# Side-chain substitutions in a nanobody against a HEPN domain protein

The starting design was a nanobody (VHH) modelled against a mostly helical site on a HEPN domain-containing protein from unclassified Candidatus Hadarchaeia. All structures and effects described here were computed, and none was measured. Residues are numbered sequentially along each chain, without an antibody numbering scheme.

Target sequence: MTYLDHLEQAKFWLSAAKYVFGLQVETRNKYTVASALAIHAAIKANDSLTTRFLGRVARRHEDAPALFLELVRRNYLPSEEARHRDTLAEAIREKSAADYHAEFFSKQDAEDLIRKAEKFVEMTEKHQKPSR

Starting nanobody: QVQLVESGGGLVQAGGSLRLSCAASRRTSILVAMAWFRQAPGKEREFVAKILYMFGITTYGDSVKGRFTISRDNAEYLVYLQMDSLKPEDTAVYYCAAAEFDSEENPPSSFDYWGQGTQVTVSS

Predicted starting complex, target first:
Amino acid sequence: MTYLDHLEQAKFWLSAAKYVFGLQVETRNKYTVASALAIHAAIKANDSLTTRFLGRVARRHEDAPALFLELVRRNYLPSEEARHRDTLAEAIREKSAADYHAEFFSKQDAEDLIRKAEKFVEMTEKHQKPSR
Amino acid sequence: QVQLVESGGGLVQAGGSLRLSCAASRRTSILVAMAWFRQAPGKEREFVAKILYMFGITTYGDSVKGRFTISRDNAEYLVYLQMDSLKPEDTAVYYCAAAEFDSEENPPSSFDYWGQGTQVTVSS
Repeated sequence: MTYLDHLEQAKFWLSAAKYVFGLQVETRNKYTVASALAIHAAIKANDSLTTRFLGRVARRHEDAPALFLELVRRNYLPSEEARHRDTLAEAIREKSAADYHAEFFSKQDAEDLIRKAEKFVEMTEKHQKPSR
Repeated sequence: QVQLVESGGGLVQAGGSLRLSCAASRRTSILVAMAWFRQAPGKEREFVAKILYMFGITTYGDSVKGRFTISRDNAEYLVYLQMDSLKPEDTAVYYCAAAEFDSEENPPSSFDYWGQGTQVTVSS
């Protein structure tokens, strides 16, 4: 799977998260699903970067933030992008905590995760310009 | 920060065809839906067509079903409106619109970004 395939999948995941979030159906469950979709979008965007610059992806989702930081440490990304490591780690930790406690995500939780995923995907696209 | 630029408007005879284009720039990954609206003088802005960009799912206004086709470019954030079997009643300013979230009823208020519009004139 190429780094461009990973980026396209990230865009699909993000669009799916936002589509589910906006459904008119009355259920709190759509926000938990939208949150999971948003987190996947961020993970696939990270996979795009790590595939391109490191030749591999994280084996487990919880390993993704450390692999992202390696991109910054090795100067494949500028140092100002390091803040996105915490964004990714927080999103993964929130999902893991909700799954462990069988918790529901609120509408606000889902929206916040979607915004984090948007920022991560935008950052990824900025650094995936052709011809390296 | 999203910018929408329409092109392809003009004068065409009744029964003819025209293809409009809309290019979206900057922050395009936040857009879920892109759409066309139109407004004739003295009338309210009318929904024409919508596409859910990544999924390719389309919706049409009743007055244009079967004559108009909305589509997207596979490689760019470009949306097209192919207008066939044009009628004088199709004369309007056509606006490209985009939304961060989808809405089922497609009122103008559900769209966050708008282009400047392009004139389409269909002569008898």

In CDR1, Arg27 formed a salt bridge with target Glu122, Ser29 hydrogen-bonded to Glu125, Ile30 lay against Glu118 and Glu122, and Val32 touched Lys18. In CDR2, Leu52, Met54 and Phe55 covered target Lys11, Phe12, Ser15, Ala16 and Tyr19. In CDR3, Glu100 paired with target Arg115, Phe101 rested on Lys18 and Phe21, and Glu104 met Gln24. Ile30 and Glu100 also made backbone hydrogen bonds to target Lys18.

Each step made one substitution in the nanobody and was compared with the incumbent, the best design up to that point.

## Step 1: Ser29→Leu

Ser29→Leu in CDR1 was computed to be strongly unfavorable. The serine had hydrogen-bonded to target Glu125, whereas the variant could not be placed reliably on the target. Leucine is bulkier and has no hydroxyl, so either crowding or the missing bond may have been responsible.

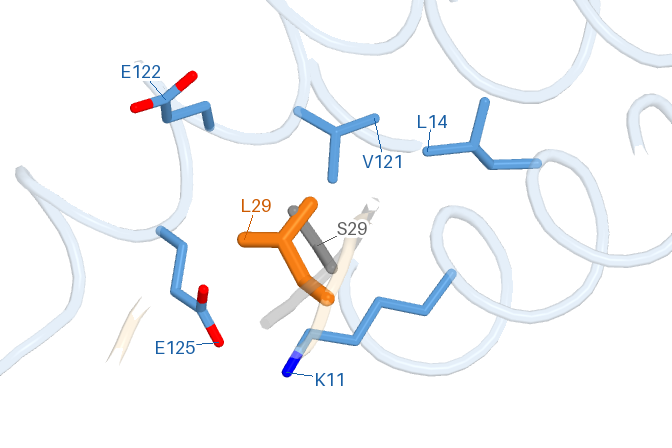
Ser29→Leu near target Val121, Glu122 and Glu125, with the old side chain gray, the new one orange and target residues blue. Only one of the repeated predictions is pictured each time, with dashes for its possible hydrogen bonds; the text goes by what most predictions agree on, which may be fewer bonds.

## Step 2: Asp102→Tyr

The calculation favored Asp102→Tyr in CDR3. Aspartate had only grazed target Tyr19, while tyrosine lay across Tyr19, Gly22 and Leu23. A flat ring probably suited this patch, where glycine leaves the end of the helix exposed. The variant became the incumbent.

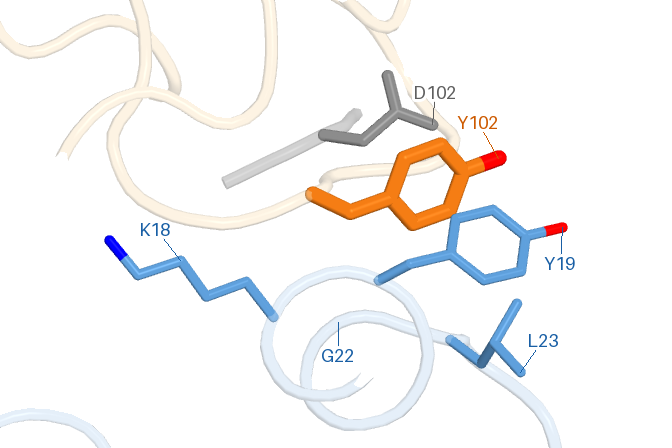
Asp102→Tyr with target Tyr19, Gly22 and Leu23.

## Step 3: Met54→Ile

Met54→Ile in CDR2 was predicted to be deleterious. Isoleucine kept target Phe12 and Ser15 but lost Lys11, perhaps because its branched chain is shorter. Elsewhere, nanobody Ile30 left target Glu122, and Glu100 lost its backbone hydrogen bond to Lys18.

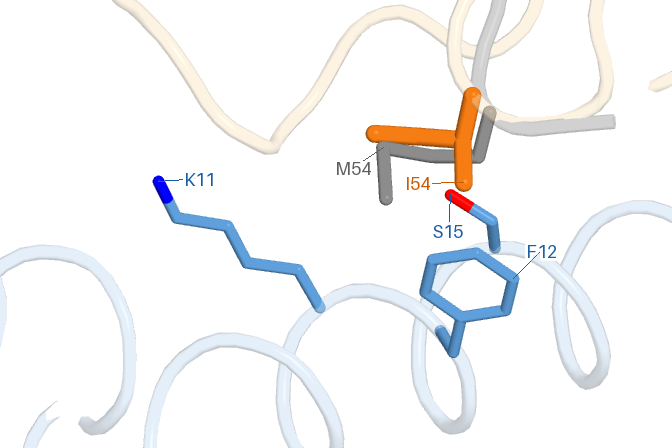
Met54→Ile with target Lys11, Phe12 and Ser15.

## Step 4: Tyr102→Gln

Tyr102→Gln was disfavored by the calculation. Glutamine still met target Tyr19 but gave up Gly22 and Leu23. A narrow, polar side chain apparently could not cover the surface that the ring had buried.

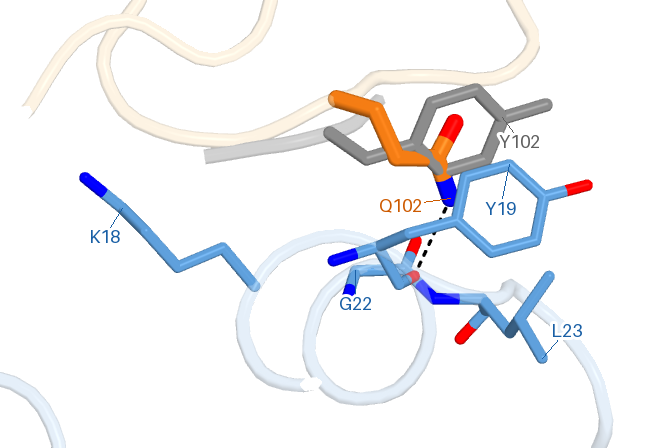
Tyr102→Gln with target Tyr19, Gly22 and Leu23.

## Step 5: Tyr102→Arg

At the same position, Tyr102→Arg was predicted to be strongly deleterious. No trustworthy binding arrangement emerged. Arginine has ample reach, but its charge was plausibly a poor match for the uncharged patch formed by target Tyr19, Gly22 and Leu23.

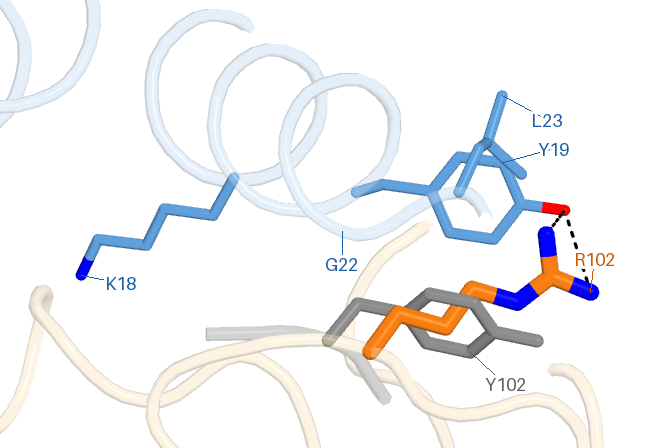
Tyr102→Arg with target Lys18, Tyr19, Gly22 and Leu23.

## Step 6: Glu100→Gln

Glu100→Gln in CDR3 was computed to be unfavorable. Glutamate had sat near the like-charged target Glu118, but it had also made the salt bridge to Arg115 and the backbone hydrogen bond to Lys18. Glutamine lost both and merely brushed Lys18 and Glu118. Those attractions seem to have outweighed the repulsion.

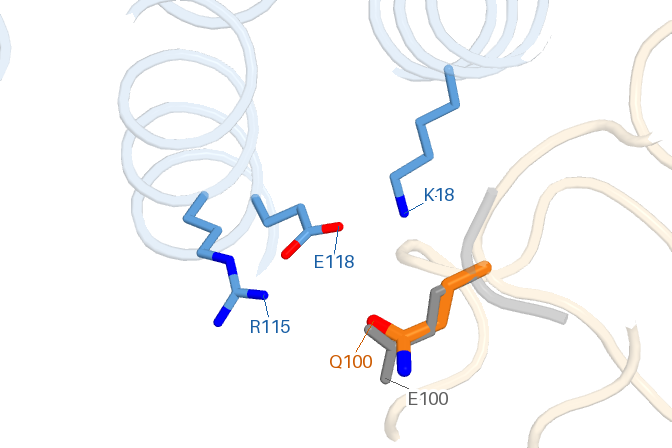
Glu100→Gln with target Lys18, Arg115 and Glu118.

## Step 7: Leu52→Phe

The calculation disfavored Leu52→Phe in CDR2. Phenylalanine retained the contact with target Tyr19 and added Ser15, while nanobody Ile30 lost its packing against Glu122. The larger ring may have shifted the overall fit, although the contacts alone did not settle the cause.

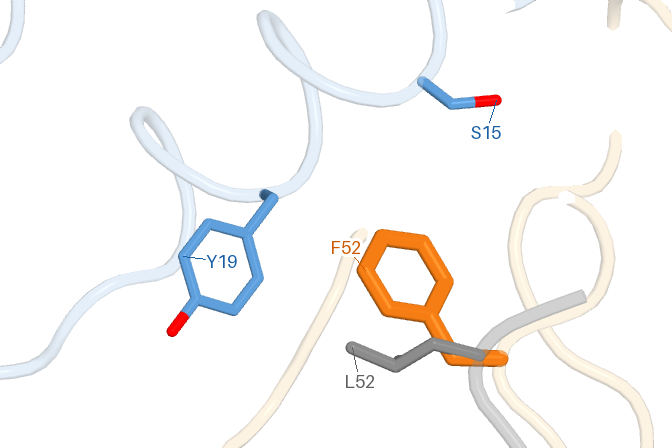
Leu52→Phe with target Ser15 and Tyr19.

## Step 8: Phe101→Pro

Phe101→Pro in CDR3 was strongly disfavored by the calculation. In the incumbent, the ring sat among target Lys18, Phe21, Ile114 and Arg115, and without it the model found no convincing placement. Proline probably left this space unfilled, and it may also have constrained the loop.

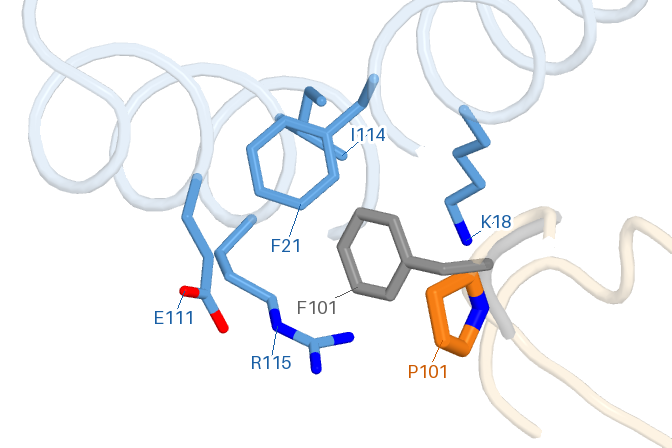
Phe101→Pro, with the variant laid onto the earlier design's pose, beside target Lys18, Phe21, Ile114 and Arg115.

## Step 9: Val32→Glu

Val32→Glu in CDR1 was predicted to be deleterious. Glutamate kept valine's contact with target Lys18 and added packing and a hydrogen bond at Ser15, but formed no salt bridge with the lysine. The cost of stripping water from a carboxylate may have exceeded these gains.

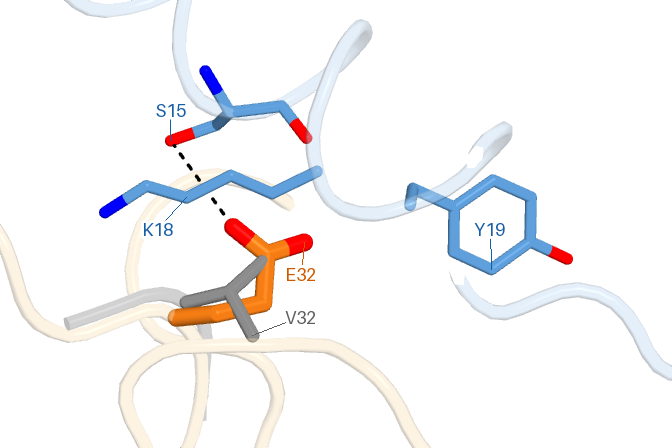
Val32→Glu with target Ser15, Lys18 and Tyr19.

## Step 10: Leu52→Asn

Leu52→Asn was computed to be strongly unfavorable. Leucine had leaned on target Tyr19, and the variant's position on the target became uncertain. Together with the phenylalanine result, this suggested a preference for a medium-sized nonpolar side chain.

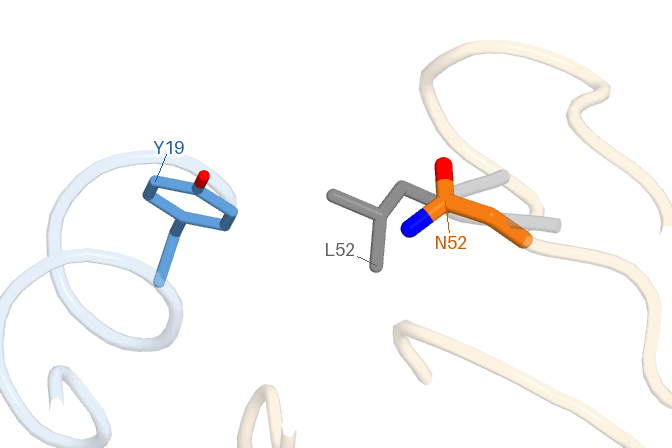
Leu52→Asn with target Tyr19.

## Step 11: Tyr102→Leu

The calculation strongly disfavored Tyr102→Leu. Leucine touched target Tyr19 but neither Gly22 nor Leu23, and nanobody Ile30 lost contact with Glu122. Hydrophobicity alone thus seemed insufficient, though the contacts did not explain why leucine fared worse than glutamine.

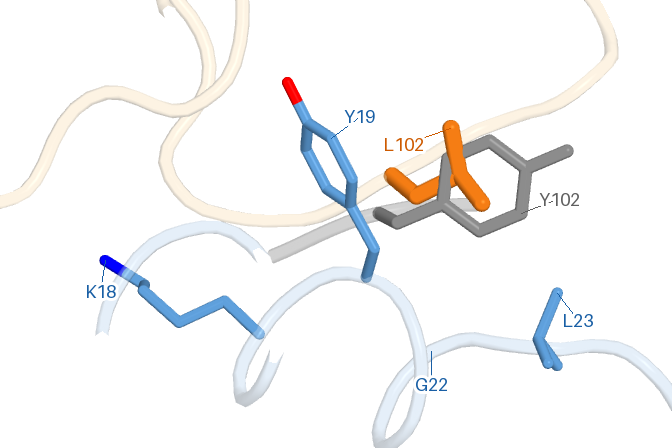
Tyr102→Leu with target Tyr19, Gly22 and Leu23.

## Step 12: Phe101→Gln

Phe101→Gln was predicted to be strongly deleterious. As with proline, no dependable complex was obtained. Since glutamine imposes no unusual backbone restriction, the likely common cause was loss of the ring's packing against target Phe21, Ile114 and the hydrocarbon stems of Lys18 and Arg115.

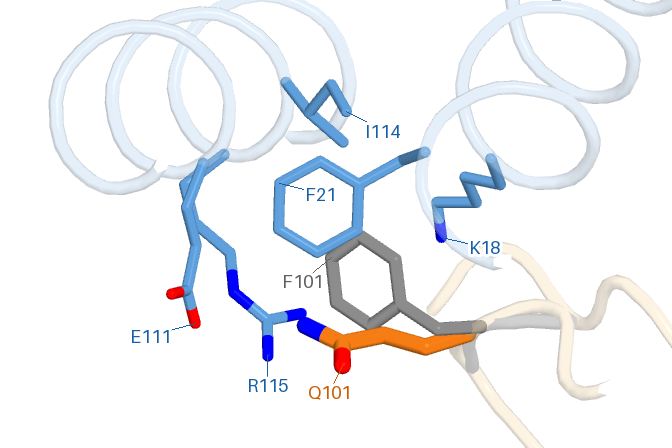
Phe101→Gln, with the variant laid onto the earlier design's pose, beside target Lys18, Phe21, Ile114 and Arg115.

## Step 13: Met54→Gln

Met54→Gln was computed to be unfavorable. Like isoleucine, glutamine held on to target Phe12 and Ser15 but lost Lys11. Glutamine is nearly as long as methionine, so the position appeared to need both reach and nonpolar character.

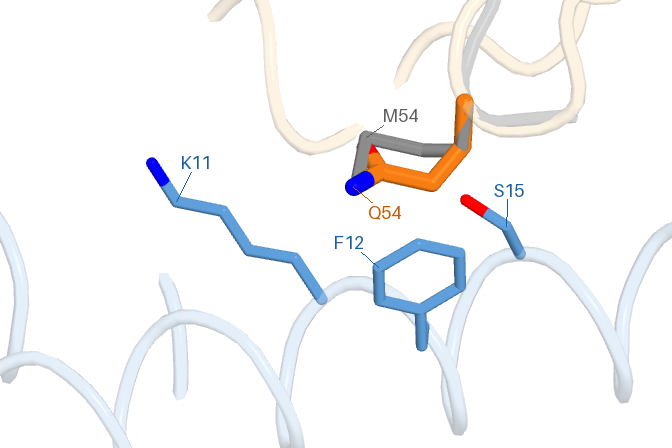
Met54→Gln with target Lys11, Phe12 and Ser15.

## Step 14: Val32→Phe

Val32→Phe was predicted to be beneficial. Where valine had touched only target Lys18, phenylalanine spanned Ser15, Lys18 and Tyr19, presumably covering this helix face without the burial penalty of glutamate.

The rest of the interface adjusted. Nanobody Arg27 gained packing and a salt bridge with target Glu125, and Ser29 reached Lys11. Meanwhile, Leu52 left target Tyr19, Glu104 left Gln24, and Glu100 lost its backbone hydrogen bond to Lys18. Phe32 joined Tyr102 in the new incumbent.

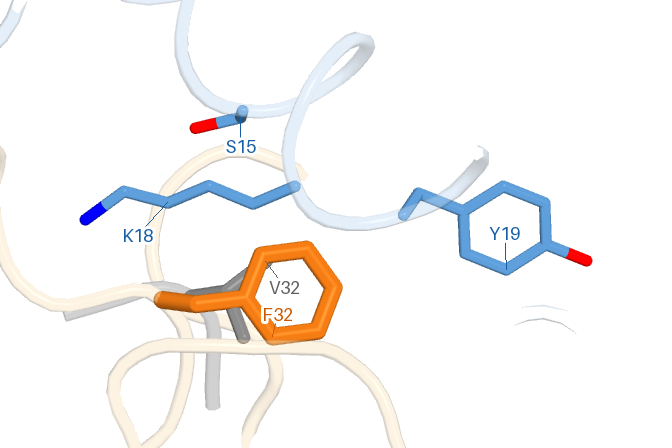
Val32→Phe with target Ser15, Lys18 and Tyr19.

## Step 15: Ile30→Arg

Ile30→Arg in CDR1 was computed to be favorable. Arginine preserved the backbone hydrogen bond to target Lys18 and traded packing on Glu122 for a salt bridge with Glu118. It also lay against target Arg115, whose like charge may have been offset by the pairing with nanobody Glu100.

Nanobody Ser29 changed partners, leaving target Lys11 and Glu125. It now made a backbone hydrogen bond to Lys18, packed against Glu118 and hydrogen-bonded to that residue's backbone. Arg27 lost its packing on target Glu125. The gain may therefore have reflected both the new salt bridge and the resettled loop. This variant took over as incumbent.

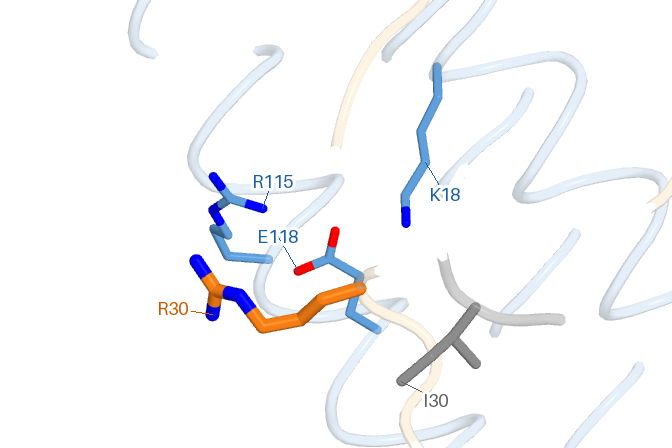
Ile30→Arg, with the old binder laid onto the new pose, beside target Lys18, Arg115 and Glu118.

## Step 16: Tyr102→Trp

Tyr102→Trp was disfavored by the calculation. Both residues covered target Tyr19, Gly22 and Leu23, and both made a main-chain hydrogen bond with the backbone of Lys18. The contacts offered no explanation for the difference, and Tyr102 stayed.

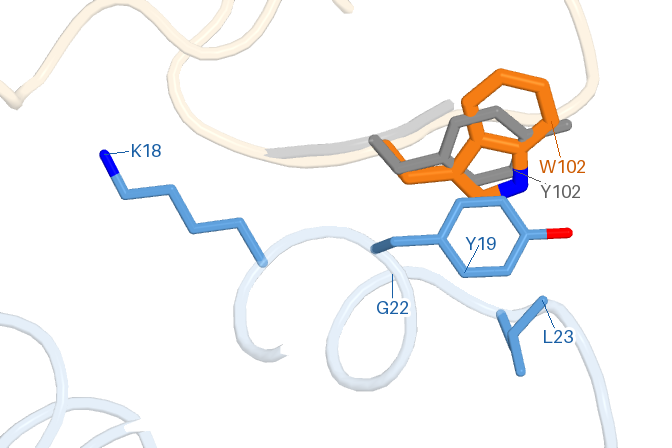
Tyr102→Trp with target Lys18, Tyr19, Gly22 and Leu23.

## The resulting design

The best design overall carried Ile30→Arg + Val32→Phe + Asp102→Tyr. It was predicted to be far better than the start, with a confidently modelled interface.

Final nanobody: QVQLVESGGGLVQAGGSLRLSCAASRRTSRLFAMAWFRQAPGKEREFVAKILYMFGITTYGDSVKGRFTISRDNAEYLVYLQMDSLKPEDTAVYYCAAAEFYSEENPPSSFDYWGQGTQVTVSS

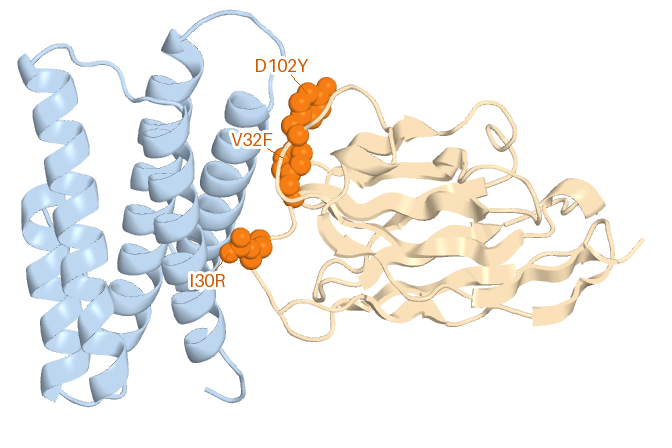
The whole final complex, with the target pale blue, the binder pale orange and the side chains that differ from the start as orange spheres.

## What this target wants from a binder

The predictions favored aromatic rings gathered around target Lys18. Nanobody Phe101 filled the space by Phe21, Ile114 and Arg115, Phe32 covered Ser15 and Tyr19, and Tyr102 extended over Tyr19, Gly22 and Leu23. Farther along the helix, the long, nonpolar Met54 was preferred against target Lys11, Phe12 and Ser15, with Phe55, which was never varied, beside it.

Charges were favored where they had partners: nanobody Glu100 with target Arg115, and Arg30 with Glu118. The calculation also preferred a small, polar serine at position 29 to leucine, and a leucine at 52 to asparagine or phenylalanine, although those comparisons preceded the changes in both residues' contacts.

The predictions argued against removing the ring at nanobody position 101 or 102, enlarging 102 to tryptophan, neutralizing Glu100, placing an acid at 32, or putting a branched or polar residue at 54. Added contacts did not guarantee a computed gain, so each substitution had to be judged by its effect on the whole interface.